# Editing a nanobody against a DUF2470 domain-containing protein

A loop arginine stands out as the lone positive charge at this site on a DUF2470 domain-containing protein. The site also offers a helical face of hydrophobic and acidic residues and a strand bearing a phenylalanine.

Target sequence: MTTTMHPPLDEAGRLAVVQRHRDDIAQIFATLGATLIGVLSDESTLRRVDLHGVEFVAEFPIERGLGNILTAEVALDQLLGFDTFIHELSVECEESRIARMDALPL

Starting nanobody: EVQLVESGGGLVQTGDSLRLSCAASGSIFDAKYLAWFRQAPGKQRELVARVDSSGDIDYADFAKVRFTISRDTAKQTVYLQMSSLRPEDTAVYYCAVFLPTGKYWGQGTQVTVSS

Predicted starting complex, target first:
Amino acid sequence: MTTTMHPPLDEAGRLAVVQRHRDDIAQIFATLGATLIGVLSDESTLRRVDLHGVEFVAEFPIERGLGNILTAEVALDQLLGFDTFIHELSVECEESRIARMDALPL
Amino acid sequence: EVQLVESGGGLVQTGDSLRLSCAASGSIFDAKYLAWFRQAPGKQRELVARVDSSGDIDYADFAKVRFTISRDTAKQTVYLQMSSLRPEDTAVYYCAVFLPTGKYWGQGTQVTVSS
């Protein structure tokens, strides 16, 4: 390997970046009409074990399309410098109940 | 780890067609989404089209009629067929693979549509 690379941030480092950008993050979710619940706990059974990133939990208005959510994920990735995922809550899904319970407010 | 290489971009005229290709150099079998995004200068990168693991396809409104995403699983290649191109379609087009391990992107291929 001929290129020097920074080591990836650990979980604490990624959360520090999230806190630094909390207003910009809130604006991205507000543009979607979404309610940001928080960041999924690293102890959650929903946590992607191999993801070196942050997983947000949010409620979305029914009329939002999947394309808008994926565009927002990519905007968050570019803002934060690491991969993100948005857990979209729904009313009648066990996964949504777990995600809401396991979300840590910013 | 997955590497993606886009090709097929270029300078074309309004009304032309182009086919973009994205070759993957790792397994994309577990992909949640295979997608094309685009980014015009000074604009946010936006979804063009995606296909999920069940084969369900979704398009941005501007792409619904004129663009077609497809995949060749045997070749690990994702395509974007673009027809009736307009100057507004001028952008860098990116292939993306959303895996459980993260998002993987190509370097982008420039599409420029002149009037």

Numbering is sequential along each chain, with no antibody scheme. At the start, the binder's Y33 and R50 rest on target L66 and L70, its framework residues F37, R45 and W105 meet target V74, and its CDR3 reaches target D50, E73, D77 and D83.

All structures and binding effects here are computed and would need confirming by experiment. Each mutant is built on and compared with the reference, the best design so far.

## Y33I/T101F

Would you expect Y33I/T101F to loosen the binder's hold on the target?

Prediction: Yes, the modelled hold loosens greatly. In the reference, Y33 in CDR1 lies against target L66 and L70, and T101 in CDR3 against target D50. The mutant cannot be placed reliably, so contacts do not show which edit is responsible.

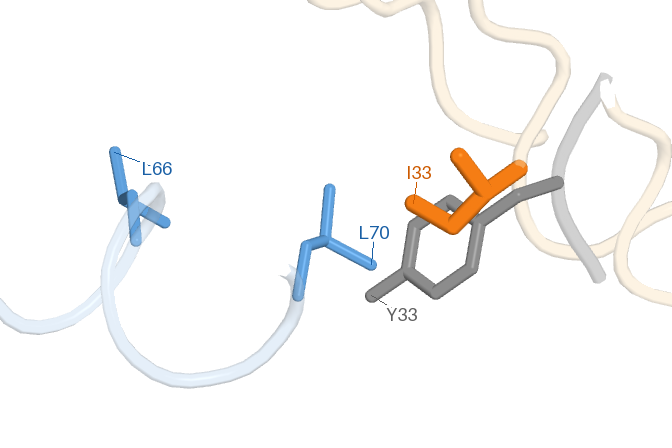
Y33I beside target L66 and L70, with the old side chain gray, the new one orange and target residues blue. Only one of the repeated predictions is pictured each time, with dashes for its possible hydrogen bonds; only those that persist from model to model count as bonds in the text.

## K32Y/Y33L

Does K32Y/Y33L impair binding?

Prediction: Yes, predicted binding is severely impaired. These CDR1 edits remove a positive charge near target R48 and replace the ring resting on target L66 and L70. Relieving repulsion might help by itself, but the pair gives no dependable complex to interpret.

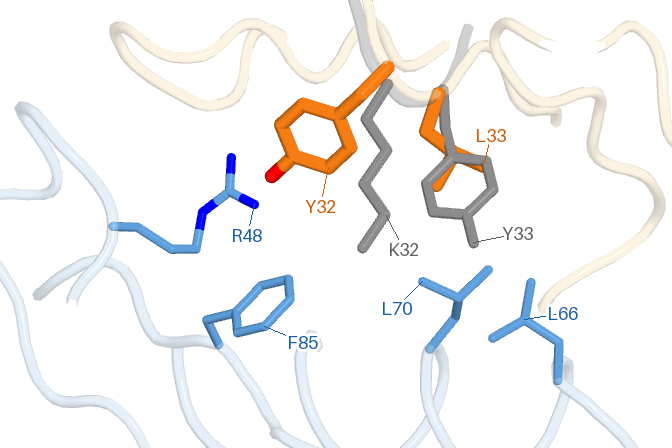
K32Y/Y33L with target R48, L66, L70 and F85.

## P100Y

Is the interaction likely to be reinforced by P100Y?

Prediction: No, it is likely left about as it is. P100 in CDR3 only grazes target R48 and L51, whereas tyrosine settles against R48. Aromatic rings often pair well with arginine, but this one brings no clear gain and is not kept.

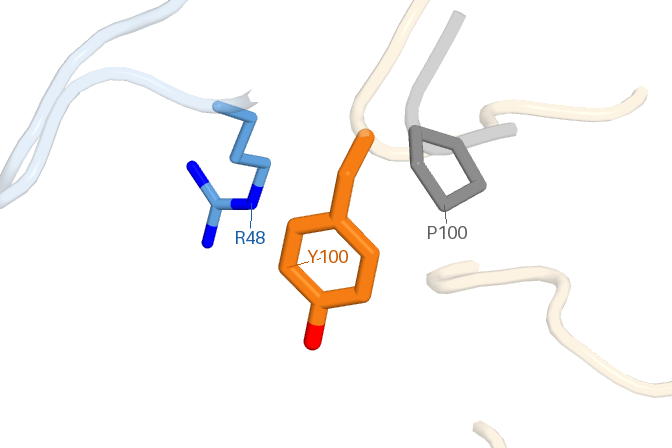
P100Y beside target R48.

## R50M/K103R

Can the R50M/K103R mutant out-bind the reference?

Prediction: No, it is expected to fall far short. R50 in CDR2 lies on target L66 and L70. K103 in CDR3 forms salt bridges with target E73 and D77 and a hydrogen bond to the backbone of target T84. Arginine keeps that charge in a bulkier shape, but with two edits and no reliable placement, the cause is unresolved.

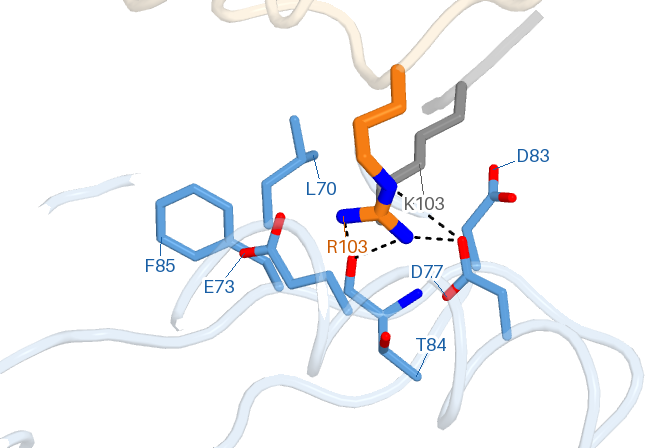
K103R among target residues including E73, D77, D83 and T84.

## P100I/K103N

What happens to binding in the P100I/K103N mutant?

Prediction: It likely goes down sharply, and the binder's position becomes uncertain. Asparagine is short and neutral, so it cannot reproduce the lysine's salt bridges to target E73 and D77. Losing proline may also make CDR3 more flexible.

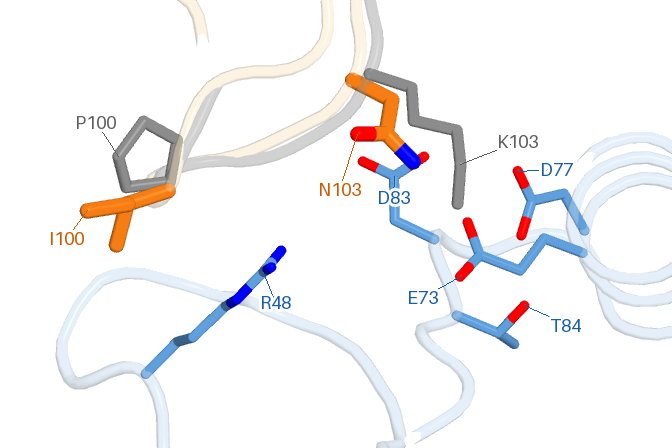
P100I/K103N overlaid on the reference pose, with target R48, E73 and D77.

## Y33V/K103T

Can you tell me if Y33V/K103T compromises binding?

Prediction: Yes, computed binding is badly compromised, and no convincing complex emerges. Both new side chains are short and branched. Valine probably covers less of target L66 and L70, while threonine offers no charge to target E73 and D77. Either could contribute.

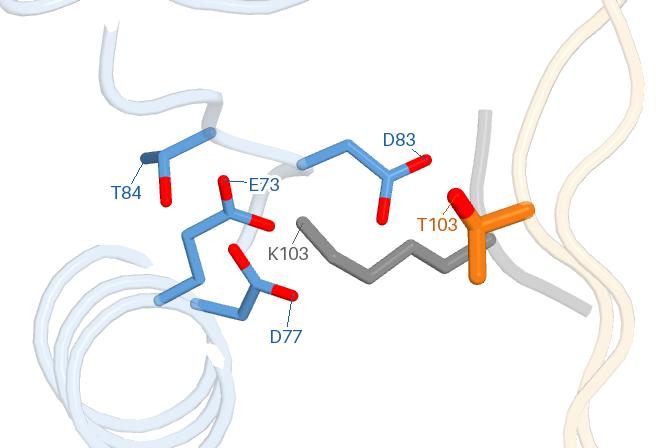
K103T overlaid on the reference pose, with target E73, D77, D83 and T84.

## L34M/T101V

Would you expect L34M/T101V to loosen the binder's hold?

Prediction: No, the modelled hold is essentially unchanged. Neither leucine nor methionine at CDR1 position 34 makes lasting contact. In CDR3, valine meets target D50 as the similarly shaped threonine does, suggesting that the hydroxyl adds little. The starting design remains the reference.

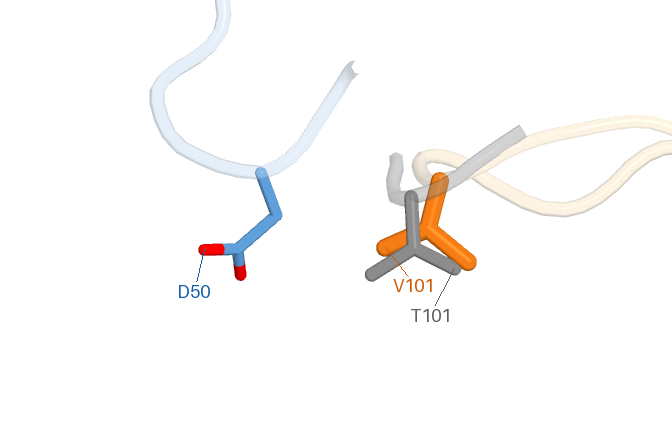
T101V beside target D50.

## Y33E/G102Y

Does Y33E/G102Y impair binding?

Prediction: No, predicted binding stays about level, although the binder shifts. Its E33 keeps target L70 but lets go of L66, and its Y102 brushes target F85. Binder F98 gains target V74, and K32 moves away from target R48. Binder K103 gains target F85 but loses its backbone hydrogen bond to target D83. Gains and losses seem to cancel, and neither edit is kept.

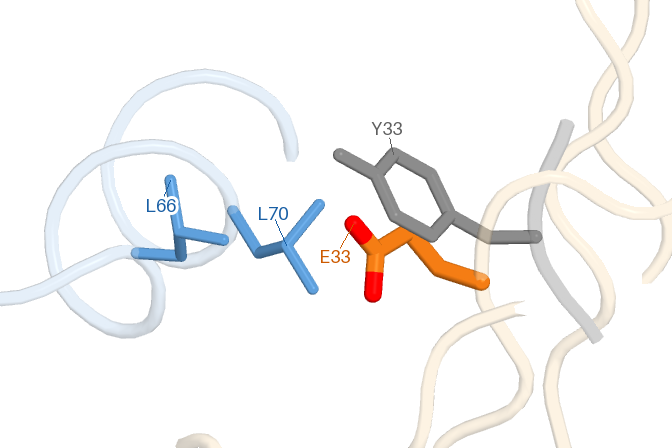
Y33E beside target L66 and L70.

## G102E/K103R

Is the interaction likely to be reinforced by G102E/K103R?

Prediction: No, it is likely undermined severely. G102 in CDR3 sits close to target D83, which could repel a glutamate, and arginine reshapes the charged group facing target E73 and D77. There is no trustworthy structure to separate these possibilities.

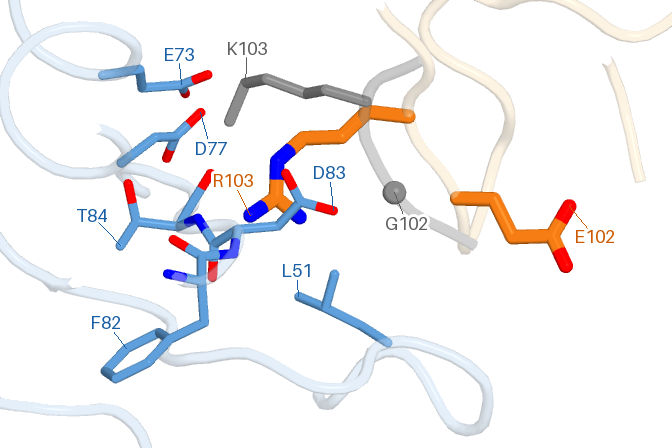
G102E/K103R overlaid on the reference pose, with target E73, D77 and D83.

## P100Q/K103L

Can the P100Q/K103L mutant out-bind the reference?

Prediction: No, it is expected to fall far short, with no well-defined binding position. Leucine offers hydrocarbon where target E73 and D77 had a positive partner, plausibly a costly exchange. The effect of glutamine near target R48 cannot be judged separately.

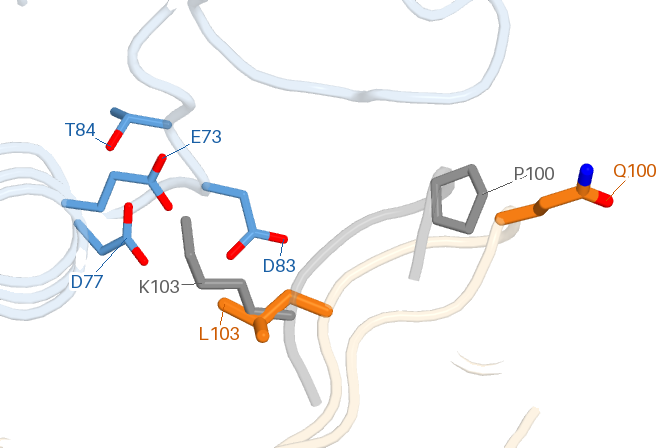
P100Q/K103L overlaid on the reference pose, with target E73, D77, D83 and T84.

## K32R/G102V

What happens to binding in the K32R/G102V mutant?

Prediction: It likely goes up, and this mutant becomes the reference. Where K32 in CDR1 sits near the positive target R48, R32 forms a salt bridge with target E73. V102 only skims target D83 and F85, but nearby, binder F98 gains target V74 and T101 gains target R48 and L51. Binder K103 loses its backbone hydrogen bond to target D83. Better charge pairing and fuller CDR3 packing may both help.

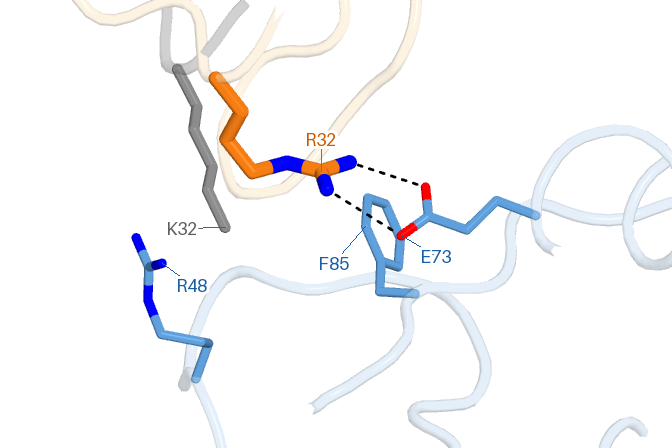
K32R with target R48, E73 and F85.

## Y33N

Can you tell me if Y33N compromises binding?

Prediction: It doesn't; computed binding strengthens, and Y33N joins the reference. The smaller CDR1 side chain keeps target L70 and releases L66, while binder D58 gains hydrogen bonds to the backbone of target L66 and G67. Removing the ring may let CDR2 settle closer to the helix.

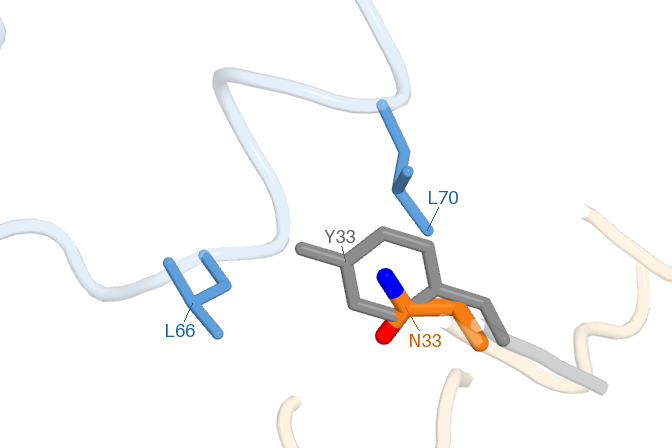
Y33N beside target L66 and L70.

## N33M/K103Y

Would you expect N33M/K103Y to loosen the binder's hold?

Prediction: Yes, the modelled hold loosens greatly, leaving no credible arrangement. Methionine adds length beside target L70. Tyrosine might suit target F85, which K103 now touches, but it cannot supply salt bridges to target E73 and D77.

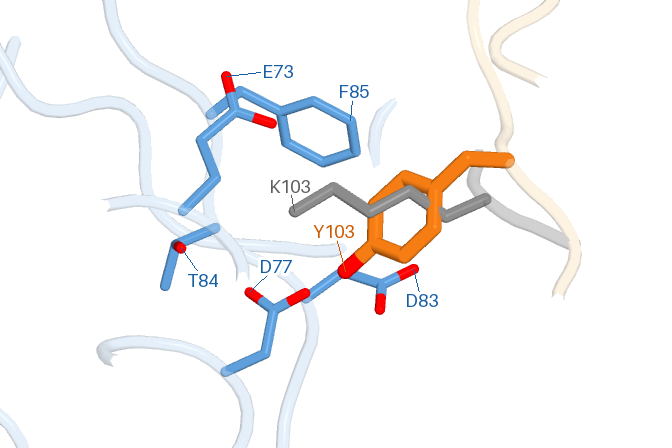
K103Y overlaid on the reference pose, with target E73, D77 and F85.

## K103R

Does K103R impair binding?

Prediction: Yes, this edit alone severely impairs predicted binding, and the binder can no longer be placed with confidence. Positive charge is apparently not enough. Lysine's compact tip may fit among target E73, D77 and the T84 backbone in a way that arginine's broad, flat group cannot.

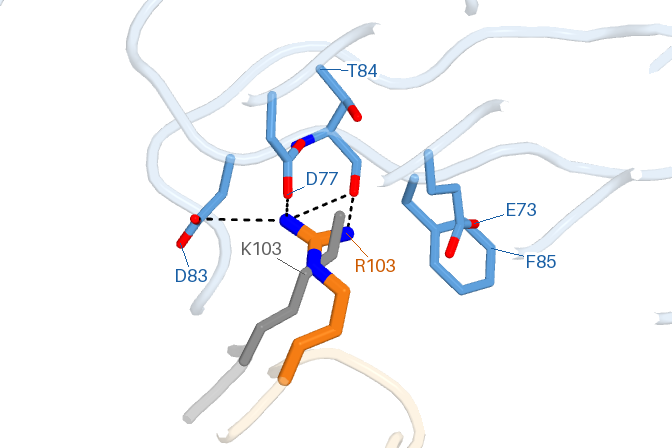
K103R with target E73, D77, D83, T84 and F85.

## A35I/P100V

Is the interaction likely to be reinforced by A35I/P100V?

Prediction: No, it is likely undermined severely. I35 in CDR1 presses on target L70, which alanine hardly reaches, and V100 in CDR3 gains packing and a backbone hydrogen bond with target R48. However, binder R32, N33 and L47 lose target E73, L70 and G67, respectively. The added bulk may displace more useful contacts than it creates.

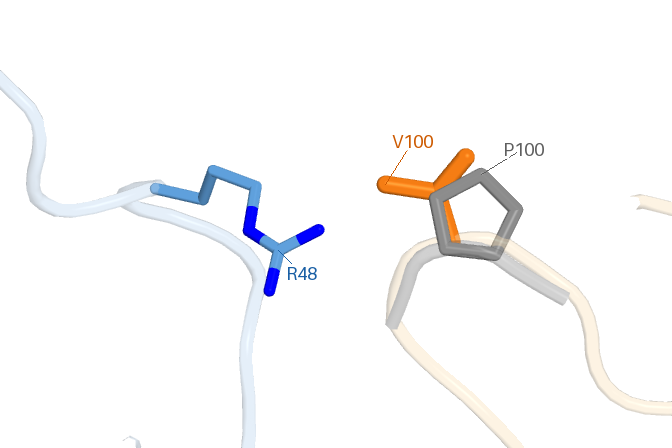
P100V beside target R48.

## R50L/I57T

Can the R50L/I57T mutant out-bind the reference?

Prediction: Yes, it is expected to, and both CDR2 edits are carried forward. L50 keeps target L66 but not L70, and position 57 makes no lasting contact before or after. Binder N33 moves from target L70 to L66, R32 loses its salt bridge, and D58 loses its hydrogen bond to target L66. Leucine may suit this hydrophobic patch better than a charged arginine, though contacts alone do not explain the gain.

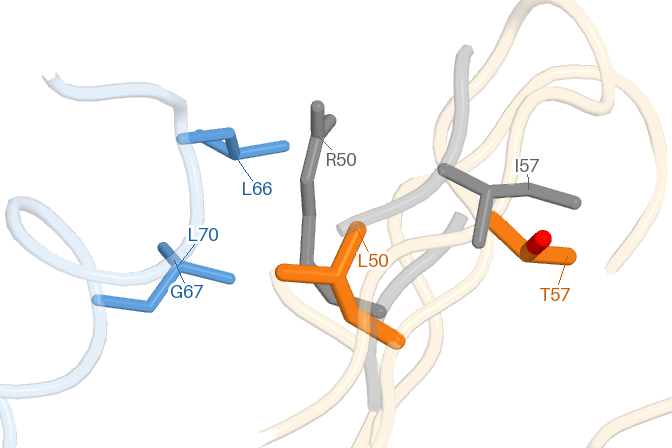
R50L/I57T with target L66, G67 and L70.

## N33Y/T101R

What happens to binding in the N33Y/T101R mutant?

Prediction: It likely goes down. R101 in CDR3 forms a salt bridge with target D50 but also sits near the positive target R48. Binder Y33 covers target L66 and L70 again and R32 regains target E73, while framework R45 loses target V74 and Q78. Repulsion, the lost framework contacts or both may outweigh the additions.

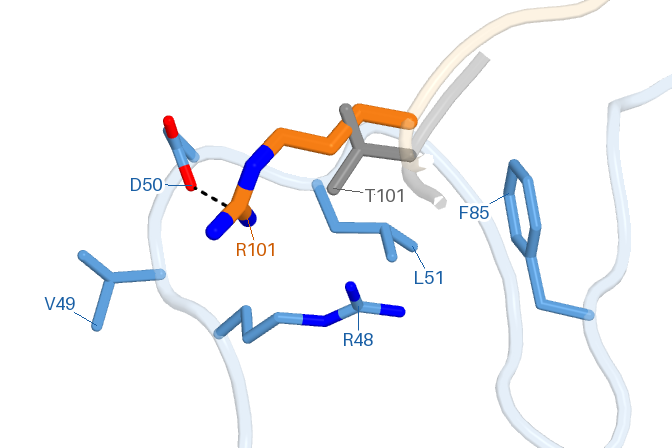
T101R with target R48, D50 and L51.

## L50F/F98E

Can you tell me if L50F/F98E compromises binding?

Prediction: Yes, computed binding is badly compromised. F50 in CDR2 spreads over target L66, G67 and L70. In CDR3, however, a ring lying on target L70 and V74 gives way to a negative charge near target E73, and binder R32 ends up near target R48. Trading hydrophobic packing for repulsion is a plausible cause, although neither edit is tested alone.

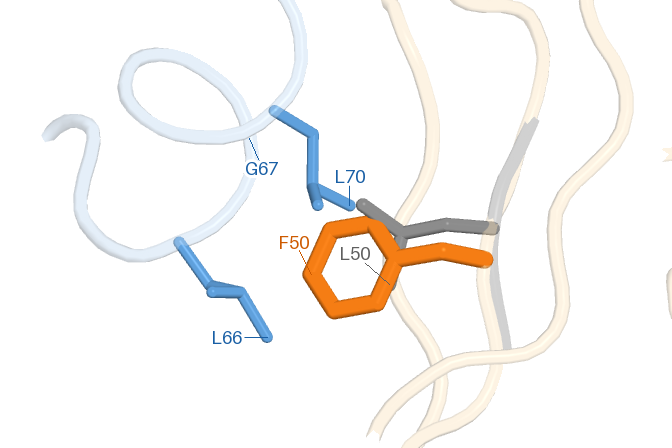
L50F with target L66, G67 and L70.

## L99N/V102E

Would you expect L99N/V102E to loosen the binder's hold?

Prediction: Yes, the modelled hold loosens greatly. Both original CDR3 residues lightly touch target F85, and afterwards only E102 does. Binder F98 also loses target V74, and K103 loses its packing against target E73. The hydrophobic pair may support the loop's shape, and glutamate may be unwelcome near this acidic surface.

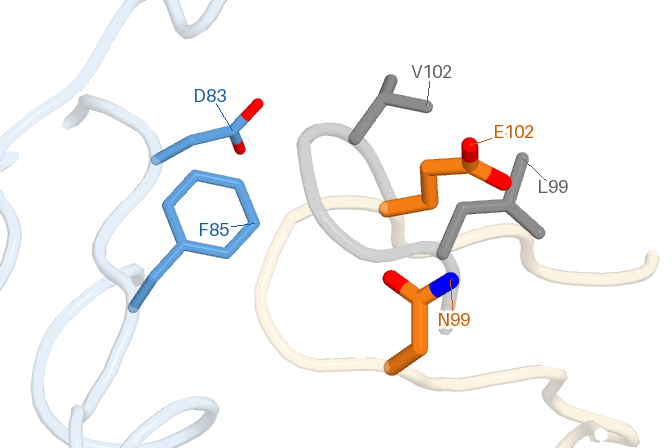
L99N/V102E with target D83 and F85.

## K32R/Y33N/R50L/I57T/G102V

The best design overall carries these five edits. It is predicted to bind far better than the start, with a confidently modelled interface.

Final sequence: EVQLVESGGGLVQTGDSLRLSCAASGSIFDARNLAWFRQAPGKQRELVALVDSSGDTDYADFAKVRFTISRDTAKQTVYLQMSSLRPEDTAVYYCAVFLPTVKYWGQGTQVTVSS

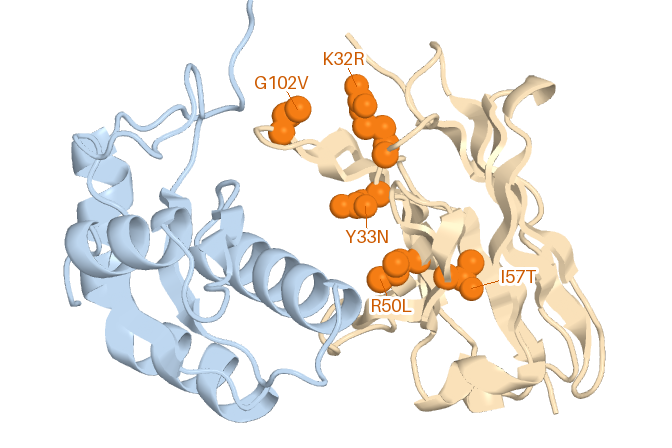
The final complex, with the target pale blue, the binder pale orange and side chains that differ from the start as orange spheres.

## What does this target want from a binder?

The predictions favor lysine at binder position 103, linking target E73, D77 and the T84 backbone. Every mutant that replaces it fares far worse, even with arginine as the only edit.

They also favor hydrophobic cover for the helical face. Binder F37 and F98 lie on target L70 and V74, W105 and R45 on V74, L47 on G67, and L50 on L66. At binder position 33, small, polar asparagine beats tyrosine, and compact T101 fits against target R48 and L51. Binder R32 with V102, and L50 with T57, are supported only as pairs.

On the less certain evidence of paired edits, the predictions discourage aliphatic side chains at binder position 33, extra bulk at 35 or 101, and negative charge at 98 or 102, where CDR3 approaches the target's acidic residues.